Substitutions in a minibinder against nucleoside diphosphate kinase

The surface of nucleoside diphosphate kinase covered by the binder combined charged and polar side chains with exposed aromatic and aliphatic ones, drawn mostly from helices and loops. The binder, a 94-residue protein of three helices, met it chiefly through the third. All structures and binding outcomes described here were computed, not measured.

Target sequence: MSEQTLIVLKPDSVERNLIGEILSRFEKSNFKIIKLQKMNYTKEMAEEFYSAHKEKPFFGELVSYITSGPVVAAVLEGENVVAKTREINGETDPKKAEKGSIRGDFGIDITSNTIHASDSPQSFEKEVKVVFP

Starting binder sequence: DEEAAKENAEMKAMLEDRLAFVKRWLKRNEEKGGSKKATKALNNLIEILESMIKELEEAAAKGEVASESTREDLADAIAFYAKKHAPEFKAVAQ

Computed backbone of the complex, before any changes:
Amino acid sequence: MSEQTLIVLKPDSVERNLIGEILSRFEKSNFKIIKLQKMNYTKEMAEEFYSAHKEKPFFGELVSYITSGPVVAAVLEGENVVAKTREINGETDPKKAEKGSIRGDFGIDITSNTIHASDSPQSFEKEVKVVFP
Amino acid sequence: DEEAAKENAEMKAMLEDRLAFVKRWLKRNEEKGGSKKATKALNNLIEILESMIKELEEAAAKGEVASESTREDLADAIAFYAKKHAPEFKAVAQ
Repeated sequence: MSEQTLIVLKPDSVERNLIGEILSRFEKSNFKIIKLQKMNYTKEMAEEFYSAHKEKPFFGELVSYITSGPVVAAVLEGENVVAKTREINGETDPKKAEKGSIRGDFGIDITSNTIHASDSPQSFEKEVKVVFP
Repeated sequence: DEEAAKENAEMKAMLEDRLAFVKRWLKRNEEKGGSKKATKALNNLIEILESMIKELEEAAAKGEVASESTREDLADAIAFYAKKHAPEFKAVAQ
């Protein structure tokens, strides 16, 4: 039985030349890449992708972020891939794996996540229709 | 559930610390007659941080926890906002 999930390598990952490194980690975990594209979110796609936050003050910043540069989207297939992909992200995402936080010019010590992964099969079904229509 | 509640509490504490920091810098900028652009950027960041804290508090009041995806989105929004307004914030620090 093969479960599927969506990952999106966010603009920071692409800008930092992390595409190959990130994809290699998922393939080494025996997940198959079923779909793969380098793309730019349109404003409309981003608004639908983040629609759960539509009425919140930070919604515009999320839309601005994900549209700020090209991303790499992939559909992965594998056993328990939704849960395992999120576990892998937790181990390798700069937020959890980073020994020192990147300090901003203002001293705010928060780093963006480098990889989106669907948090449930239901989220995958909604998100994949936005990203791979 | 108990681990997710711990992570939500840690996120809230971090946001509260950041909020206090931003409020101190708003006051500093106003006291030294700093730019109106910096004042506007800092006030908007305060609104963003306050709304995020409220989101976590409302979930907790219902006996719920914000999802890991929600915490990730909050971090992304703050990080991007800080990056976008770094020149204004750097001027306040100097």

Each trial altered the incumbent, the best design up to that point, and was compared with it. Substitutions were carried forward only where stated.

In trial 1, E68R+D76E gave much lower predicted affinity. Binder Glu68 had formed a salt bridge with target Arg86, whereas arginine put a like charge beside it. Also in helix 3, the longer Glu76 kept the salt bridge to target Lys10 but lost the aspartate's hydrogen bonds to target Asn113, and the binder shifted. Either change could have been costly.

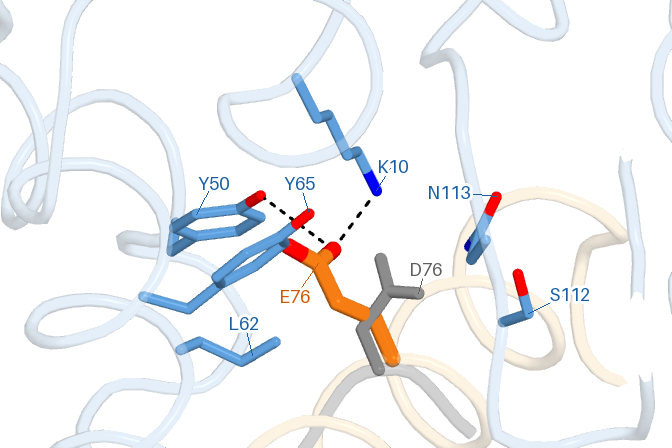
D76E near target Lys10, Tyr65 and Asn113, with the old side chain gray, the new one orange and target residues blue. Throughout, dashed lines are the polar contacts of just the one model drawn; the text counts only contacts that most of the models share.

In trial 2, E72Y+D73T was predicted to impair binding severely. Tyrosine at binder position 72 gave up the salt bridge to target Arg86 and the backbone hydrogen bond to Asn113. Binder Thr73 still lay against target Tyr50 and Leu62 but no longer hydrogen-bonded to His53.

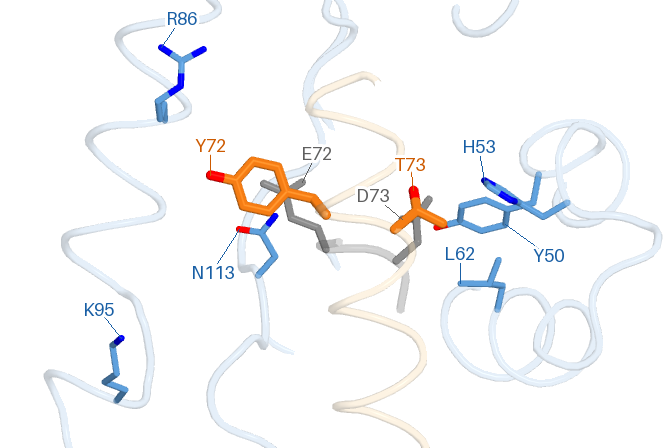
E72Y+D73T with target Tyr50, His53, Arg86 and Asn113.

Trial 3, F21I+K84R, was predicted to bind better and became the incumbent. In binder helix 1, Ile21 still touched target Gly107 but no longer Phe106. In helix 3, Arg84 preserved the salt bridge to target Glu61, which binder Phe80 now also reached. These modest changes did not clearly explain the gain.

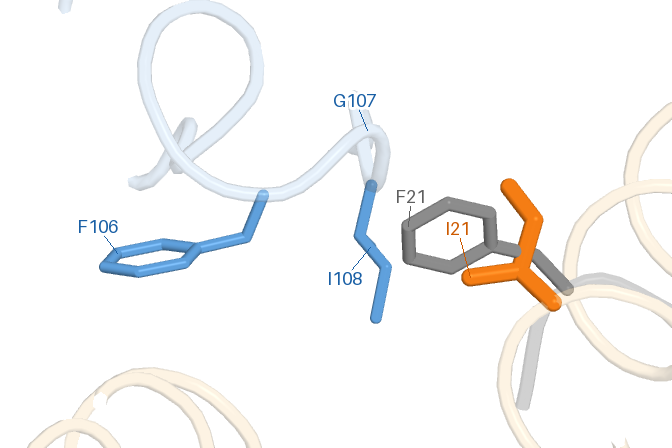
F21I beside target Phe106, Gly107 and Ile108.

With A77L+F89K in trial 4, the design was far less likely to bind, by the model. Binder Ala77 had sat against target Phe58 and Leu62; leucine also reached Glu61, while nearby binder Asp76 lost its hydrogen bond to the target Asn113 backbone. Crowding was plausible, although Lys89, which had no stable target contact, might have disturbed the binder's fold.

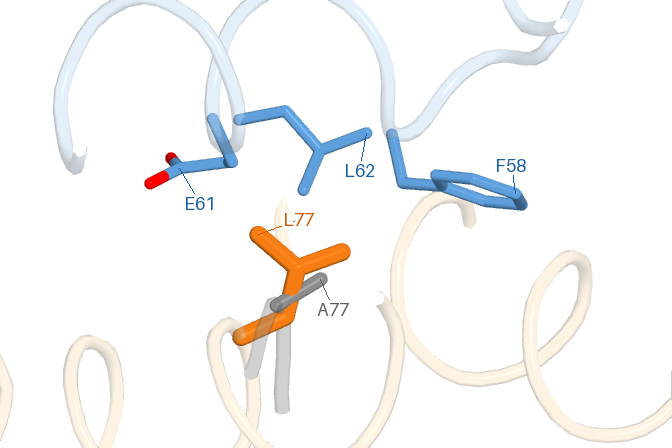
A77L among target Phe58, Glu61 and Leu62.

Predicted affinity was lower for D76E+K90Q in trial 5. Binder Glu76 again paired with target Lys10 without hydrogen-bonding to Asn113, and the binder again moved, with its Gln90 now touching target Ile102. The repetition suggested that position 76 needed aspartate's length as well as its charge.

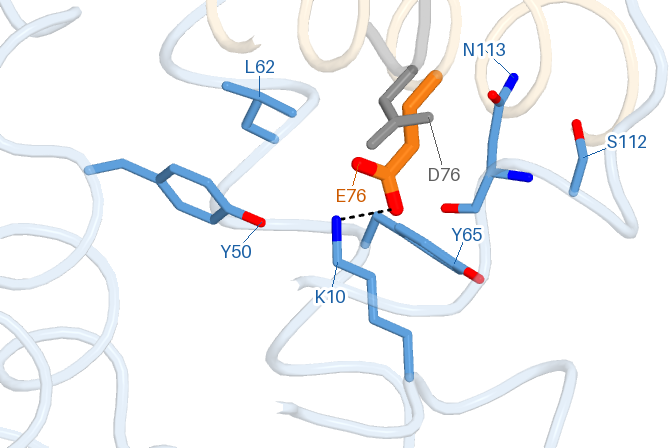
D76E with target Lys10, Ser112 and Asn113.

In trial 6, E55H+A82F left predicted affinity about the same. His55 in binder helix 2 stayed against target Lys56 but lost the salt bridge, while Phe82 in helix 3 added hydrophobic contact with target Ile108 and Ile110. The effects may have cancelled, or both may have been small.

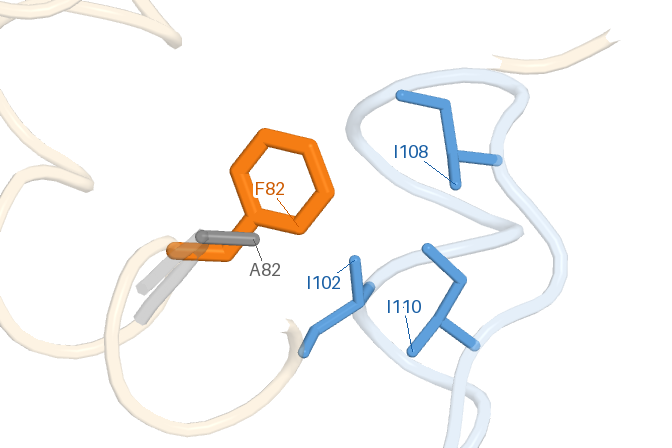
A82F near target Ile102, Ile108 and Ile110.

Trial 7, E72I+F89N, was predicted to bind much worse. Nonpolar Ile72 in the binder lost the salt bridge to target Arg86 and the backbone hydrogen bond to Asn113, as tyrosine had. This pointed to a need for an acid there, although replacing binder Phe89, which had no lasting target contact, again confounded the result.

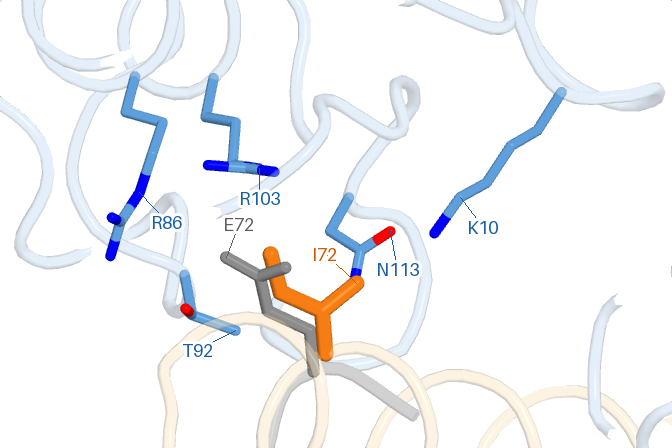
E72I near target Lys10, Arg86 and Asn113.

L74Q+F80E, in trial 8, made little difference to predicted binding. Binder Gln74 largely withdrew from target Phe58. Binder Glu80 exchanged the ring's broad contact with target Glu61, Ser64, Tyr65 and Ser68 for a hydrogen bond to Ser64 and contact with Tyr65. That bond and new contacts from binder helices 1 and 2 may have compensated.

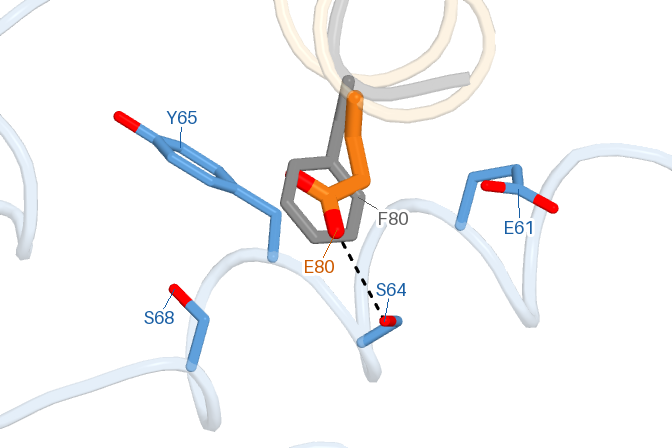
F80E beside target Glu61, Ser64, Tyr65 and Ser68.

In trial 9, D76S+F80Y was predicted to impair binding. Binder Tyr80 covered the same residues as phenylalanine. Ser76 seemed the likelier cause, since this neutral binder residue replaced the salt bridge to target Lys10 with a hydrogen bond and no longer engaged Asn113.

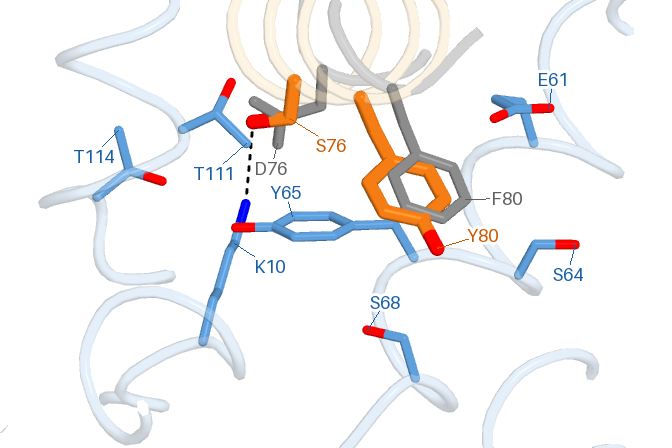
D76S+F80Y with target Lys10, Ser64, Tyr65 and Ser68.

Predicted affinity was higher with E72D+L74F in trial 10, and both substitutions were carried forward. Binder Asp72 retained the glutamate's interactions with target Arg86 and Asn113. Binder Phe74 placed an aromatic ring against target Phe58, while in helix 2 Glu47 gained contact with target Pro57, and Ile48 with both Pro57 and Phe58. Fuller cover of this nonpolar patch may have helped, but neither substitution was tested alone.

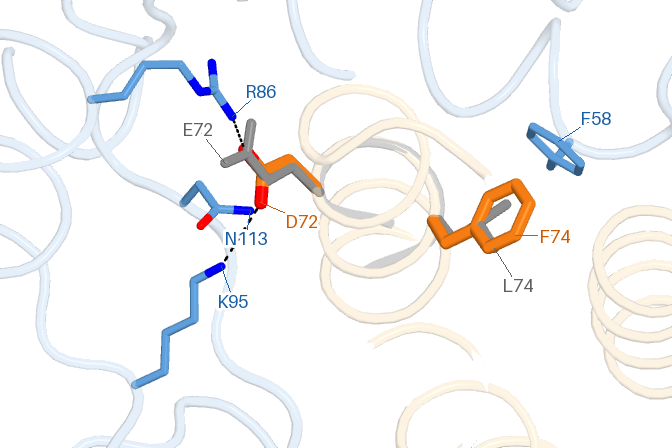
E72D+L74F with target Phe58, Arg86 and Asn113.

Trial 11, E31R+K83R, was about as likely to bind as the new incumbent, by the model. Position 31 in binder helix 1 remained out of steady contact. Binder Arg83 formed a salt bridge with target Asp12, which lysine had only grazed, but competition from water can leave such pairs worth little.

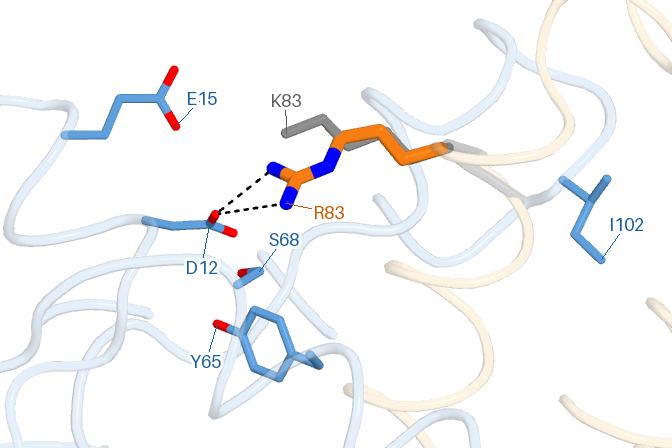
K83R near target Asp12 and Glu15.

With M14Q+I48Y in trial 12, predicted affinity was essentially unchanged. Neither residue at binder position 14 held on to the target, and Tyr48 covered target Pro57 and Phe58 as isoleucine had. The binder shifted and its Met52 left Phe58, so the larger ring seemed only to redistribute the packing.

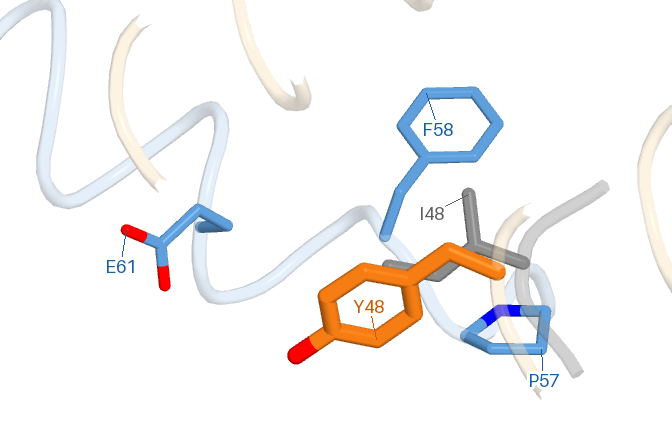
I48Y beside target Pro57 and Phe58.

In trial 13, M52S+E68L was predicted to bind far worse. The short Ser52 in binder helix 2 scarcely reached target Phe58, and binder Leu68 touched target Arg86 without offering an opposite charge. Hydrophobic packing and a salt bridge were thus lost together, and their costs could not be separated.

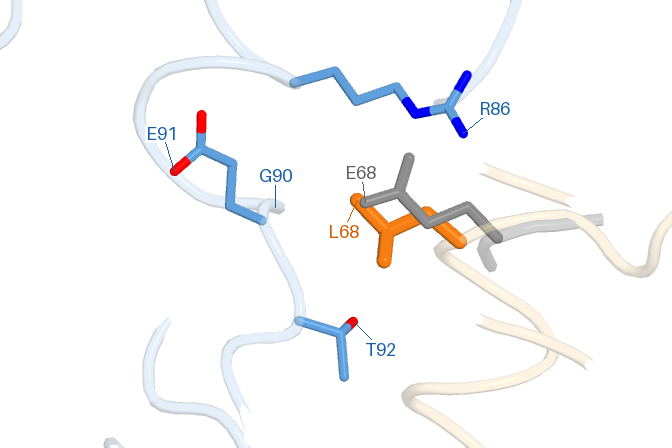
E68L near target Arg86, Glu91 and Thr92.

S69H+A77I made binding much less likely in trial 14, by the model. Binder His69 lost the serine's hydrogen bond to target Asp119 and met His116 instead. Binder Ile77 extended to target Glu61, as leucine had. The binder moved, and its Glu47 and Ile48 left the target's Pro57 and Phe58 patch, consistent with too much bulk on helix 3.

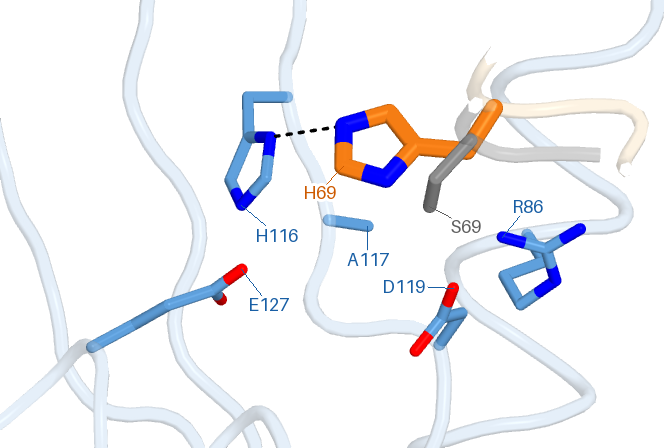
S69H near target His116, Ala117 and Asp119.

In trial 15, E47T+S51A had no appreciable effect on predicted affinity. Both positions in binder helix 2 still touched target Pro57, although binder Ile48 no longer did. Contact with this nonpolar ring apparently required neither the glutamate's charge nor the serine's hydroxyl.

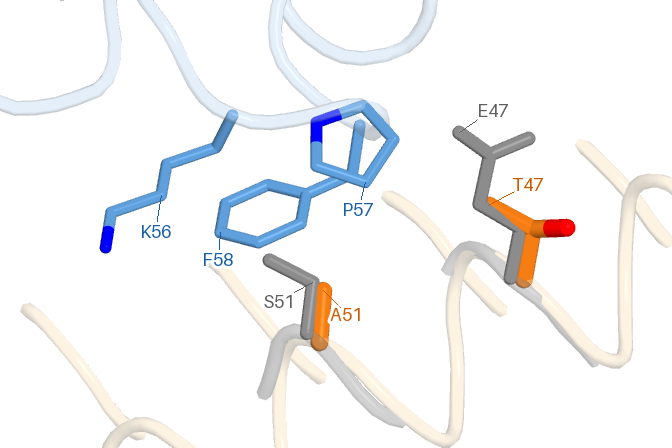
E47T+S51A beside target Lys56, Pro57 and Phe58.

Trial 16, R18W+R84S, had lower predicted affinity. Trp18 in binder helix 1 settled against target Ile108 and Ile110, whereas arginine had merely brushed Gly107. Binder Ser84 lost the salt bridge to target Glu61, which also lost its contact with binder Phe80 and its backbone hydrogen bond with binder Tyr81. These losses may have outweighed the new packing.

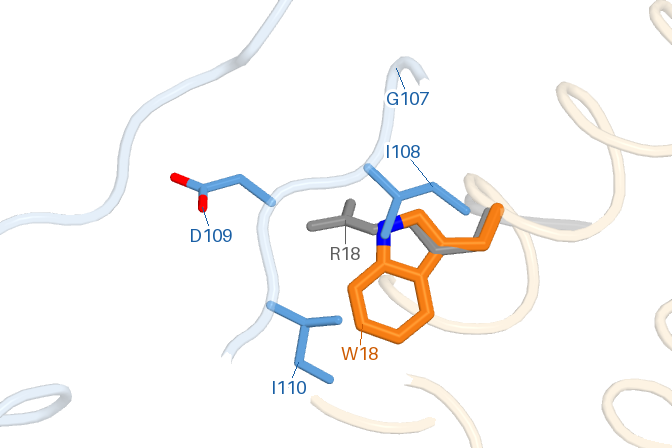
R18W near target Gly107, Ile108 and Ile110.

In trial 17, S67D+A82P was predicted to impair binding greatly. Asp67, in the binder loop before helix 3, brought a negative charge close to target Asp119. Binder position 82 had little target contact to lose, but proline lacks the backbone amide hydrogen that a helix uses. Repulsion and helix distortion were both plausible causes.

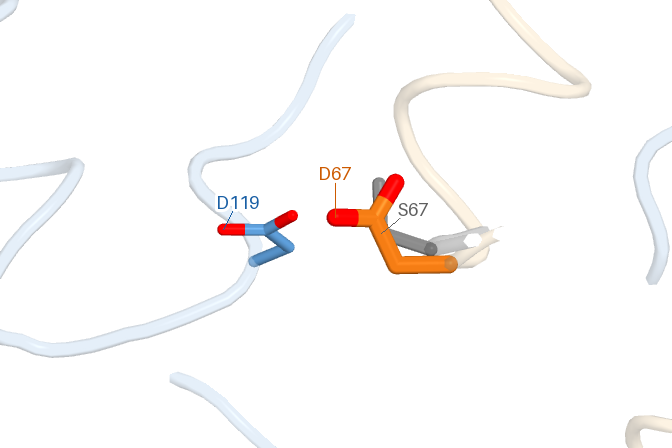
S67D beside target Asp119.

The best design was that of trial 10, which carried F21I+E72D+L74F+K84R and was predicted to bind far better than the start.

Final binder sequence: DEEAAKENAEMKAMLEDRLAIVKRWLKRNEEKGGSKKATKALNNLIEILESMIKELEEAAAKGEVASESTRDDFADAIAFYAKRHAPEFKAVAQ

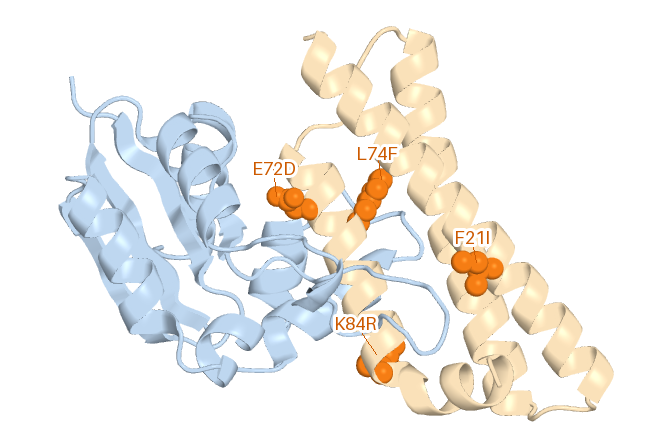
The final complex, with the target pale blue, the binder pale orange and side chains that differ from the start as orange spheres.

Taken together, the predictions favored an acidic face on binder helix 3: Glu68 and aspartate or glutamate at 72 against target Arg86, Asp73 against target His53, and specifically aspartate at 76 between target Lys10 and Asn113. They also favored keeping binder Ser69 by target Asp119, a small Ala77 by target Phe58 and Leu62, and a positive residue at 84 opposite target Glu61. Binder Ile48, Met52 and Phe74 supplied hydrophobic cover for target Phe58, while binder positions 47, 48, 51, 55, 80 and 83 tolerated some change.

The predictions disfavored like charges beside target Arg86 or Asp119 and, in the binder, removal of the central acids, bulk at 69 or 77, polar replacements for Phe89 and proline within helix 3. Because substitutions were made in pairs, each of these preferences remained an inference, best supported at binder positions 72 and 76.